# Substitutions in an antibody Fv directed at a bacterial DUF3253 protein

An arginine on a loop of the target, a bacterial DUF3253 domain-containing protein, stood out in an otherwise largely helical site, where it paired with glutamates of the antibody heavy chain. All structures and outcomes described here came from computational prediction, not from experiment.

Target sequence: MSDAAIREAILAAAVARGADKSLCPSEVARALAPEDWRPLMGRVRREAIALAREGRIEVLRKGRPVDPGAEIRGVIRLRIRP

Starting Fv: VH: EVKLHQSGAELVNPGASVKISCKAPGYTLLKQYVEWVKQRPGHGLEWIGEIIPQLGKTNYNEKFKDKATFTADTSSNTAYMQLSSLTSDDSAVYYCAKTTLLYWGQGTTVTVSS VL: DIELTQSPSSMYASLGERVTITCKASQDISNYLNWFQQKPGKSPKTLIYHTSSLLDGVPSRFSGSGSGQDYSLIISSLEFEDMGIYYCLQVSPGRFTFGGGTKLELK

Structure prediction before any mutation:
């Protein structure tokens, strides 16, 4: 599982969800590795933050977009950038 | 590895328009950013802009906003860039790419004749 | 716009040599810097994204490093197939920009 494939899966999931809704990073990890998804969670999170810093998606905490350049701790959700 | 396939070379008159297609056989472009790039000898590479085909969302480099138009046909899994009001400065190789310029098409050479 | 300055603009190197190509950004780009190779008459081929992440199928002799404004592409042991032009690309939000290229020729 390459990091580039993880990036593509994040984008595809975010686009499929649409700009009005968010998704949990675990949805991406489960789509990529249904029977052993937990080990991917760190990589999915890291690549999602990278995509947000590139302006491709938003990282949300508690329903609000956060600065992807800042340190982000805790539970996040993802959304395609409008 | 997935390859992007672009339409063939174009020889066109000044003032005309051209439309370049971009496909990824066996892979959907609809849920990805599709980016467009211009390359001229001696002028390097320039990012023209991008589209998310499924959402119809576009973002243009200001330099190209009156030159390029991005569209997509979801039924054919094809992204398009139209270049209008062609001049000699538009003679270049044009690339499509995806996933933040990680994967590139073979390029389409546009030559604007005098 | 963020300007990227590559050095050198061209170079000759021998098979097996360690090659280093640099890219300097006009401002901090926070490691969002990619490298790609282009051979004459061919399409670009991405080597590295996010400063140091190797794209799948790229030989391990390629590596990248850097931070802030200063970035490097390294070929640990040059092979015949590595001839071509190398470009850096910054992917910060808003607008992507490219370096001027480094032409790598075999001695």
């Amino acid at each position: 599982m390459s990091d580039a494939a993880i990036r593509e899966a994040i984008l595809a999931a975010a686009v499929a969800r649409g700009a009005d809704k968010s998704l949990c990073p675990s949805e991406v990890a489960r789509a990529l590795a249904p029977e052993d998804w937990r080990p991917l969670m760190g990589r999915v999170r890291r690549e999602a933050i990278a995509l947000a810093r590139e302006g491709r998606i938003e990282v949300l905490r508690k329903g609000r977009p956060v600065d992807p350049g800042a340190e982000i701790r805790g539970v996040i959700r993802l959304r395609i950038r409008p | 590895e997935v390859k992007l396939h672009q339409s063939g070379a174009e020889l066109v008159n000044p003032g005309a328009s051209v439309k370049i297609s971009c496909k990824a056989p066996g892979y959907t472009l609809l849920k990805q950013y599709v980016e467009w790039v211009k390359q001229r000898p001696g002028h390097g590479l320039e990012w023209i802009g991008e589209i998310i085909p499924q959402l119809g969302k576009t973002n243009y480099n200001e330099k190209f906003k009156d030159k390029a138009t991005f569209t997509a046909d979801t039924s054919s899994n094809t992204a398009y860039m139209q270049l209008s009001s062609l001049t000699s400065d538009d003679s270049a190789v044009y690339y499509c790419a995806k996933t933040t310029l990680l994967y590139w098409g073979q390029g389409t050479t546009v030559t604007v004749s005098s | 716009d963020i300007e990227l300055t590559q050095s050198p603009s061209s170079m000759y190197a021998s098979l097996g040599e360690r090659v280093t190509i640099t890219c300097k950004a006009s401002q901090d780009i926070s490691n969002y810097l990619n490298w790609f190779q282009q051979k004459p008459g061919k399409s670009p081929k991405t080597l590295i994204y996010h400063t140091s992440s190797l794209l799948d199928g790229v030989p391990s002799r390629f590596s990248g490093s850097g931070s802030g404004q200063d970035y490097s592409l390294i070929i640990s042991s040059l092979e015949f197939e590595d001839m071509g032009i190398y470009y850096c690309l910054q992917v910060s939000p808003g607008r992507f920009t490219f370096g001027g290229g480094t032409k790598l020729e075999l001695k």

Antibody residues carry the prefix H: (heavy) or L: (light) and are numbered sequentially along each chain; unprefixed residues belong to the target. The loop arginine, Arg56, formed salt bridges with H:Glu35 and H:Glu50. The heavy chain also covered the helical stretch from Glu8 to Ala16, while the light chain gathered around Glu54. Each design was built on and compared with the template, the best design up to that point.

## H:Lys98Gln

H:Lys98, in CDR-H3, formed a salt bridge with Glu8. The glutamine variant was predicted to bind about as well as the template, which was kept. Glutamine made no lasting contact and the pose shifted, bringing H:Lys31 and H:Gln32 against Glu8. This rearrangement may have offset the lost charge pair.

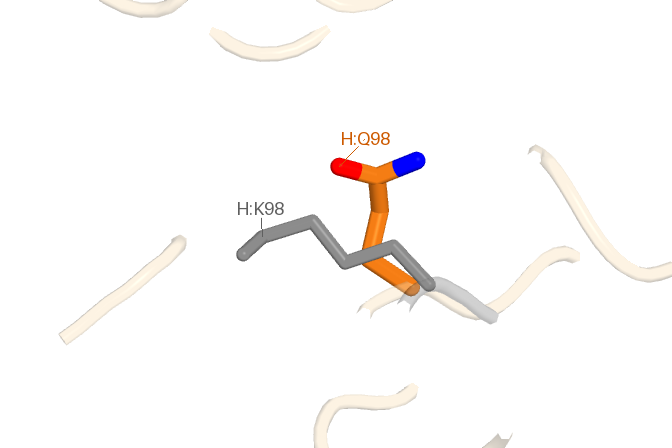
H:Lys98Gln, with the old binder overlaid on the new pose, the old side chain gray and the new one orange; target residues, elsewhere blue, are too distant to appear. Dashes in these pictures mark polar contacts in a single prediction; the text follows the consensus of the predictions, so the two can differ.

## H:Tyr103Lys and L:Phe96Gln

H:Tyr103 in CDR-H3 grazed Ala4 and Glu8, and L:Phe96 in CDR-L3 lay against Arg56. Predicted affinity declined steeply from the template, and the pair was dropped. H:Lys103 found no stable partner, and L:Gln96 scarcely reached Arg56. Aromatic rings pack favorably against arginine, so losing the phenylalanine was a plausible cause, although neither substitution was tested alone.

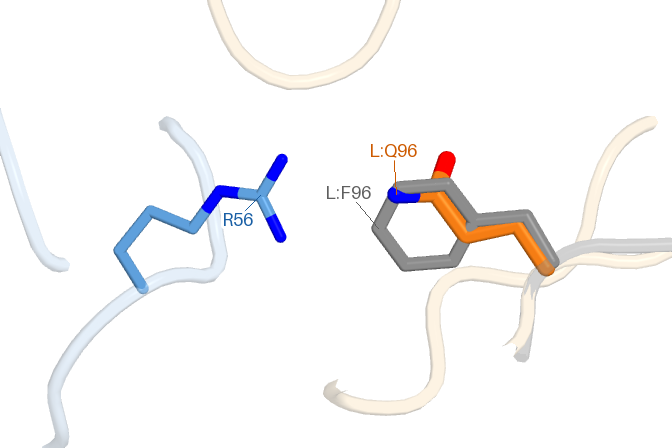
L:Phe96Gln beside Arg56, with the old binder overlaid on the new pose.

## H:Thr99Val

H:Thr99 in CDR-H3 touched Glu8 and hydrogen-bonded to it. Valine left the modelled binder neither appreciably tighter nor looser, and the template stood. The new side chain still rested on Glu8 without the hydrogen bond, suggesting that the shape shared by threonine and valine mattered more than the hydroxyl.

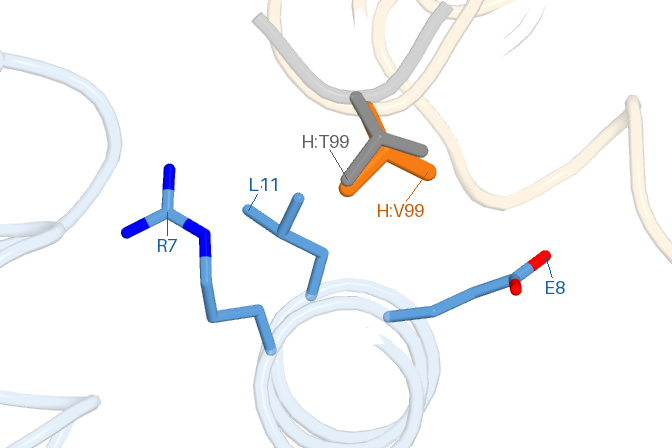
H:Thr99Val with Arg7, Glu8 and Leu11.

## H:Tyr27Phe

H:Tyr27 in CDR-H1 also hydrogen-bonded to Glu8. Assessed against the target, the phenylalanine variant showed essentially no change in computed affinity and was not adopted. Its ring settled against Glu8. The hydroxyl apparently added little, perhaps because other polar groups still surrounded the glutamate.

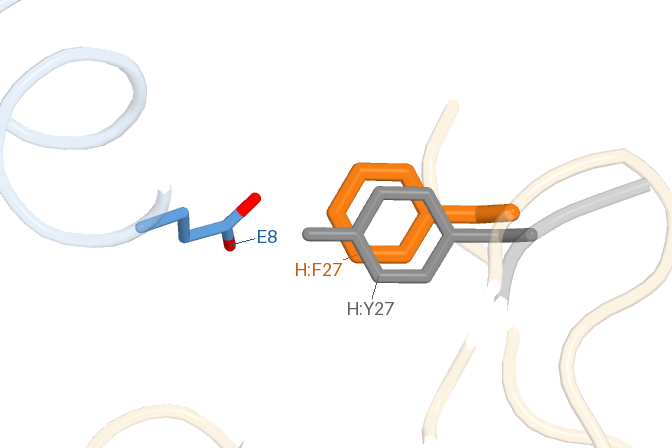
H:Tyr27Phe next to Glu8.

## H:Ile52Leu and H:Gln54Gly

In CDR-H2, H:Ile52 contacted Val15 and Ile80, and H:Gln54 contacted Val15. Together the substitutions neither helped nor hurt predicted binding to any real degree, so the template remained. Leucine preserved the isoleucine's contacts, whereas glycine let go of Val15. Elsewhere, H:Lys57 gained a hydrogen bond to the Arg81 backbone. Keeping an aliphatic side chain over this hydrophobic patch may have been sufficient.

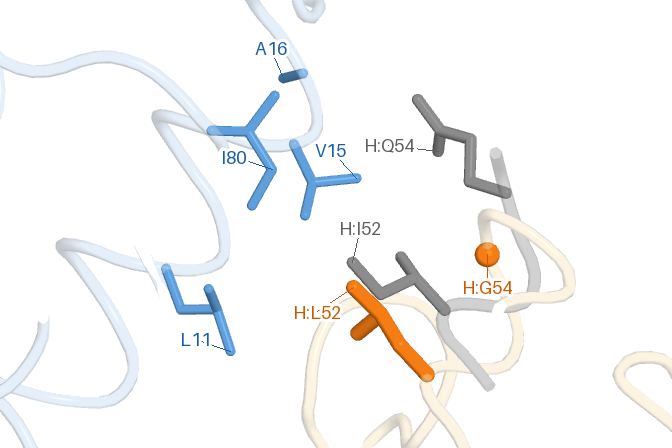
H:Ile52Leu and H:Gln54Gly with Leu11, Val15, Ala16 and Ile80.

## H:Tyr33Arg and L:Tyr49Phe

H:Tyr33 in CDR-H1 lay against Leu11 and Arg56 and hydrogen-bonded to the Arg56 backbone. The framework residue L:Tyr49 contacted Asp3 and Arg7 and bonded to the Ala4 backbone. The prediction pointed to a large loss in affinity, and neither substitution was retained. The complex could not be modelled reliably. Repulsion between the new arginine and Arg56 was one possible cause, but the missing light-chain hydroxyl could also have contributed.

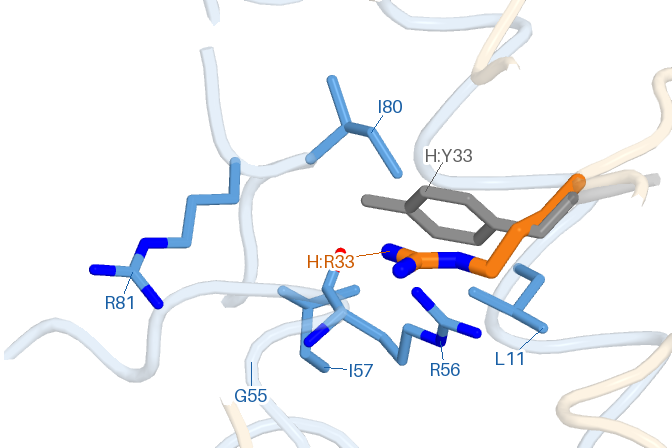
H:Tyr33Arg overlaid on the template's pose, with Leu11, Arg56, Ile80 and Arg81 among the surrounding residues.

## H:Lys31Val

H:Lys31 in CDR-H1 stretched across Ala12, Val15 and Ala16. The valine variant was predicted to bind far worse and was discarded. Valine reached only Ala12, and neighboring H:Gln32 lost its hydrogen bond to the Glu8 backbone. Lysine's hydrocarbon stem had probably served as a cover for this nonpolar helix face, which the short, beta-branched valine could not span.

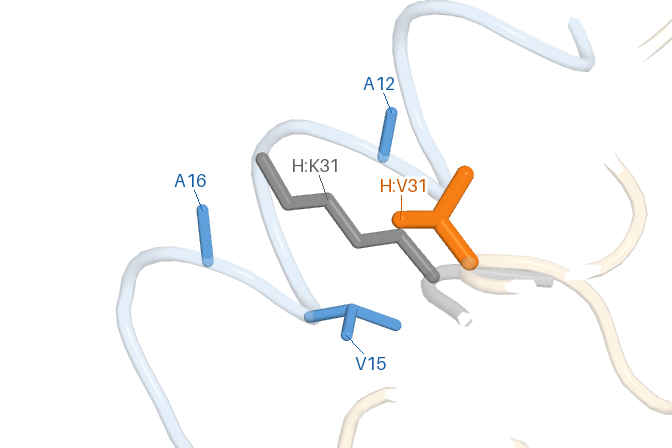
H:Lys31Val facing Ala12, Val15 and Ala16.

## H:Lys57Ile and L:Val91Ala

H:Lys57 in CDR-H2 leaned on Pro82 and hydrogen-bonded to its backbone, while L:Val91 in CDR-L3 abutted Glu54. Computed affinity fell far below that of the template, which was kept. No dependable pose emerged. Isoleucine's side chain cannot donate a hydrogen bond and alanine fills less space than valine, so either substitution could have been responsible.

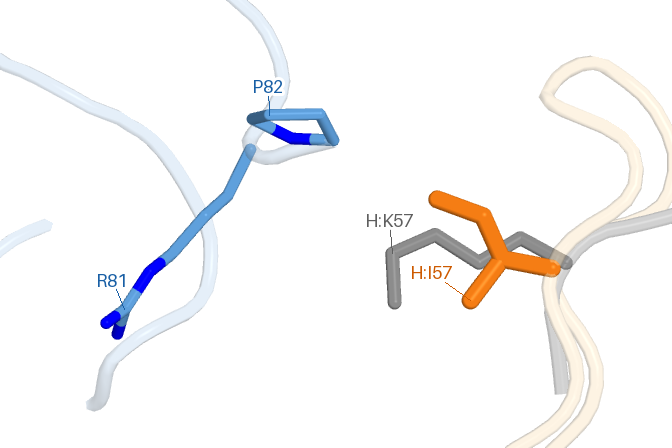
H:Lys57Ile overlaid on the template's pose, near Arg81 and Pro82.

## H:Glu50Lys

H:Glu50 in CDR-H2 formed a salt bridge with Arg56. Lysine was expected to make the Fv a much looser binder and was rejected. The antibody could not be placed on the target with confidence. Most likely, the charge reversal turned attraction to Arg56 into repulsion.

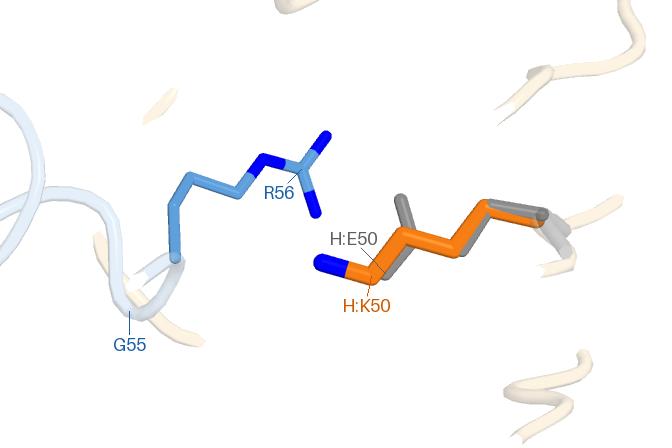
H:Glu50Lys overlaid on the template's pose, near Gly55 and Arg56.

## L:Val91Asn

L:Val91, which sat against Glu54, was next replaced on its own. The asparagine variant showed a large loss in predicted affinity and was set aside. Its pose was too uncertain to reveal contacts. One reading, also consistent with the earlier alanine design, was that this position needed valine's nonpolar bulk.

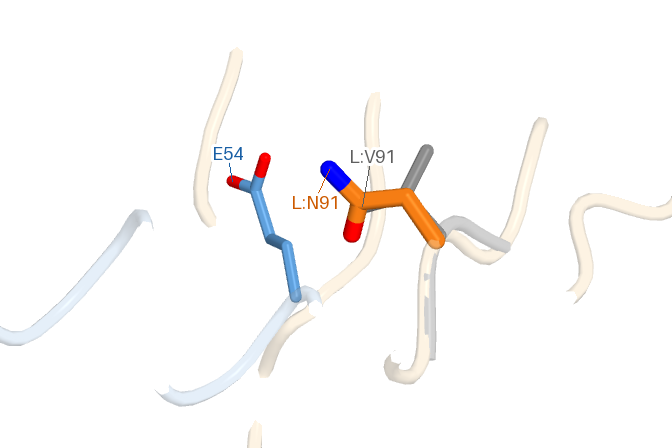
L:Val91Asn overlaid on the template's pose, beside Glu54.

## L:Leu55Phe

L:Leu55 in CDR-L2 made only glancing contact with Ala4. Phenylalanine helped predicted binding, and this design became the template. The ring packed against Ala4, probably because its greater size closed a gap above the small alanine. Elsewhere, H:Gln32 gained packing with Glu8 and H:Thr100 with Glu54, while H:Thr99 gave up its hydrogen bond to Glu8.

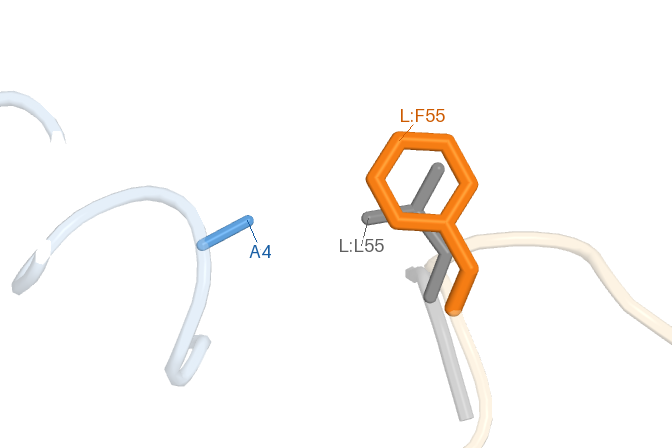
L:Leu55Phe next to Ala4.

## L:Ser53Arg

L:Ser53, also in CDR-L2, had no persistent contact with the target. The prediction indicated a gain in affinity, and the arginine joined L:Leu55Phe in the template. It formed salt bridges with Asp3 and Glu47 and lay along Arg46. Reaching these acidic residues apparently outweighed both the nearby positive charge of Arg46 and the contacts that L:Tyr32 lost, including that with Ala50.

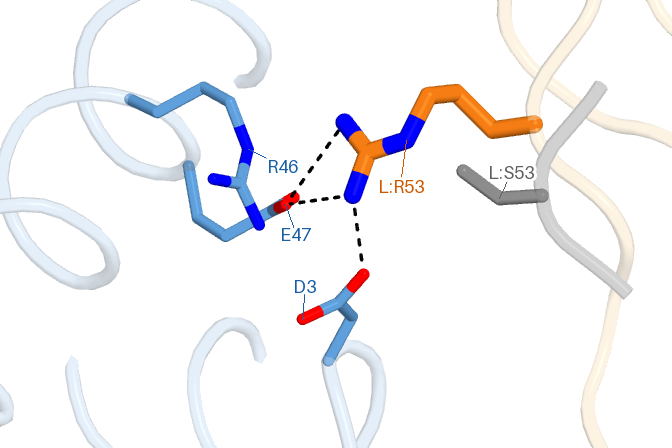
L:Ser53Arg with Asp3, Arg46 and Glu47.

## H:Lys31Leu and L:Tyr32Ala

H:Lys31 covered Ala12, Val15 and Ala16, while L:Tyr32 in CDR-L1 touched the target's Arg53 and hydrogen-bonded to its backbone. The double variant was predicted to bind better, and both substitutions entered the template. Leucine kept the whole helical patch covered, whereas L:Ala32 only brushed Glu54. H:Ile52 and H:Leu55 also traded contact with Ile80 for Pro82. Leucine plausibly offered the reach that valine had lacked without lysine's charge, but the gain could not be assigned to either substitution alone.

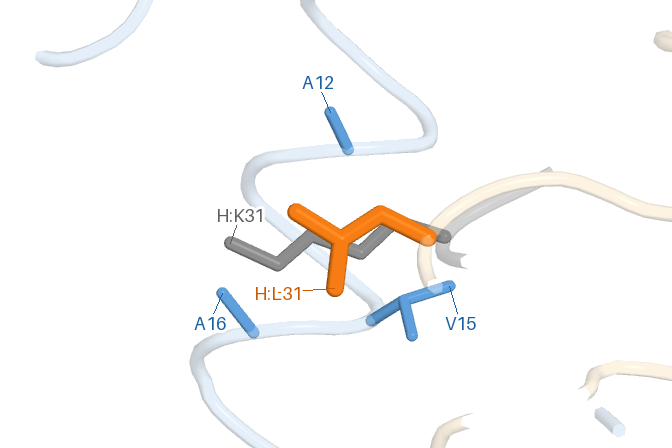
H:Lys31Leu facing Ala12, Val15 and Ala16.

## H:Tyr33Lys

In the updated template, H:Tyr33 still contacted Leu11 and Arg56 but now hydrogen-bonded to the Arg81 backbone. Modelled affinity declined sharply with lysine, so tyrosine stayed. Lysine kept the backbone bond and touched Arg56 and Ile80, but it lost Leu11 and placed a positive charge close to Arg56. Together with the earlier arginine design, this suggested that a cation was a poor replacement for the neutral ring.

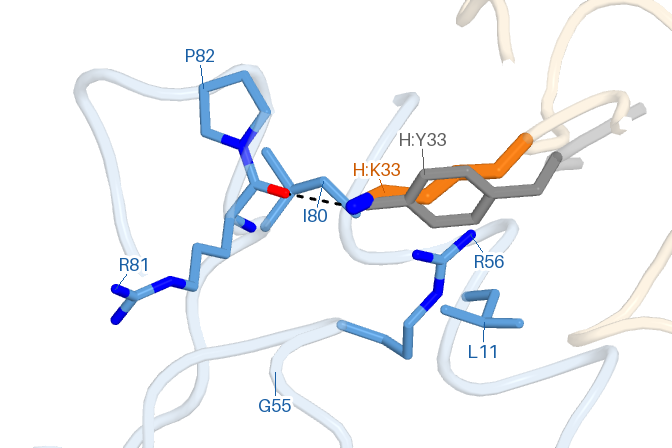
H:Tyr33Lys with nearby residues including Leu11, Arg56, Ile80 and Arg81.

## L:Ser30Thr

L:Ser30 in CDR-L1 lightly touched the target's Arg53. Threonine was predicted to make the binder neither notably tighter nor looser, and it was not carried forward. It packed more fully against that arginine, but a small added contact with a flexible side chain was probably worth little.

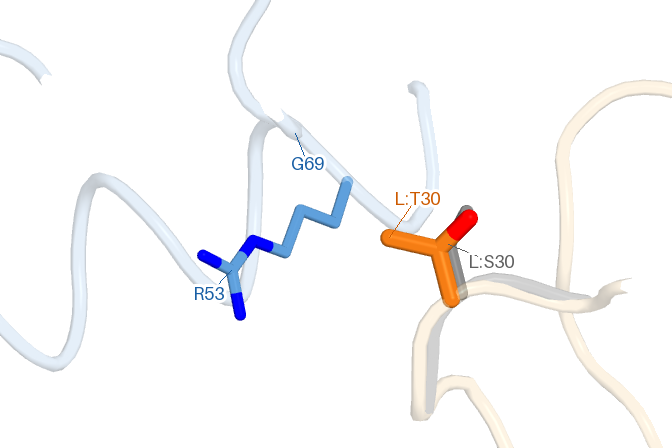
L:Ser30Thr with the target's Arg53 and Gly69.

## The final design

The best design combined L:Leu55Phe, L:Ser53Arg, H:Lys31Leu and L:Tyr32Ala. It was predicted to bind far better than the starting Fv, and its interface was modelled with confidence. In this complex L:Arg53 retained its salt bridge to Glu47, though not the one to Asp3.

Final Fv: VH: EVKLHQSGAELVNPGASVKISCKAPGYTLLLQYVEWVKQRPGHGLEWIGEIIPQLGKTNYNEKFKDKATFTADTSSNTAYMQLSSLTSDDSAVYYCAKTTLLYWGQGTTVTVSS VL: DIELTQSPSSMYASLGERVTITCKASQDISNALNWFQQKPGKSPKTLIYHTSRLFDGVPSRFSGSGSGQDYSLIISSLEFEDMGIYYCLQVSPGRFTFGGGTKLELK

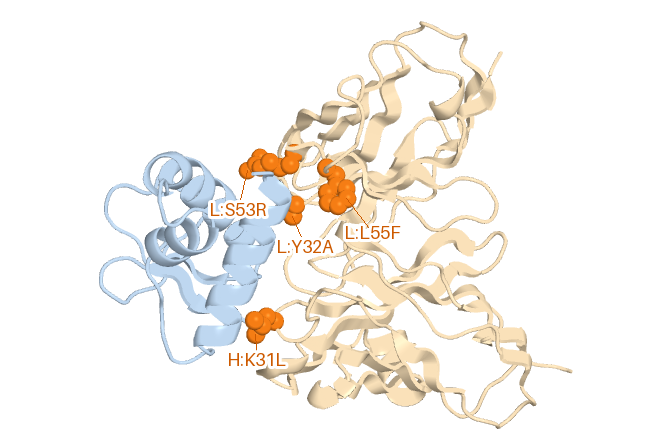
The whole final complex, with the target pale blue, the binder pale orange and the side chains that differ from the start as orange spheres.

## What the predictions favored

Around Arg56, the predictions favored acidic and aromatic partners: glutamates at H:35 and H:50, tyrosine at H:33 and phenylalanine at L:96. Nonpolar surfaces called for side chains with enough reach, such as leucine at H:31 over Ala12, Val15 and Ala16, and phenylalanine at L:55 over Ala4. Valine suited L:91 beside Glu54, and arginine at L:53 extended the interface to Glu47. The evidence for L:96 and for leucine at H:31 came from paired substitutions, and that for H:35 from contacts alone.

The polar contacts to Glu8 from H:27, H:98 and H:99 appeared individually dispensable. The predictions argued against a short side chain at H:31, a polar or possibly a smaller one at L:91, and a positive charge at H:33 or H:50, where it would face Arg56.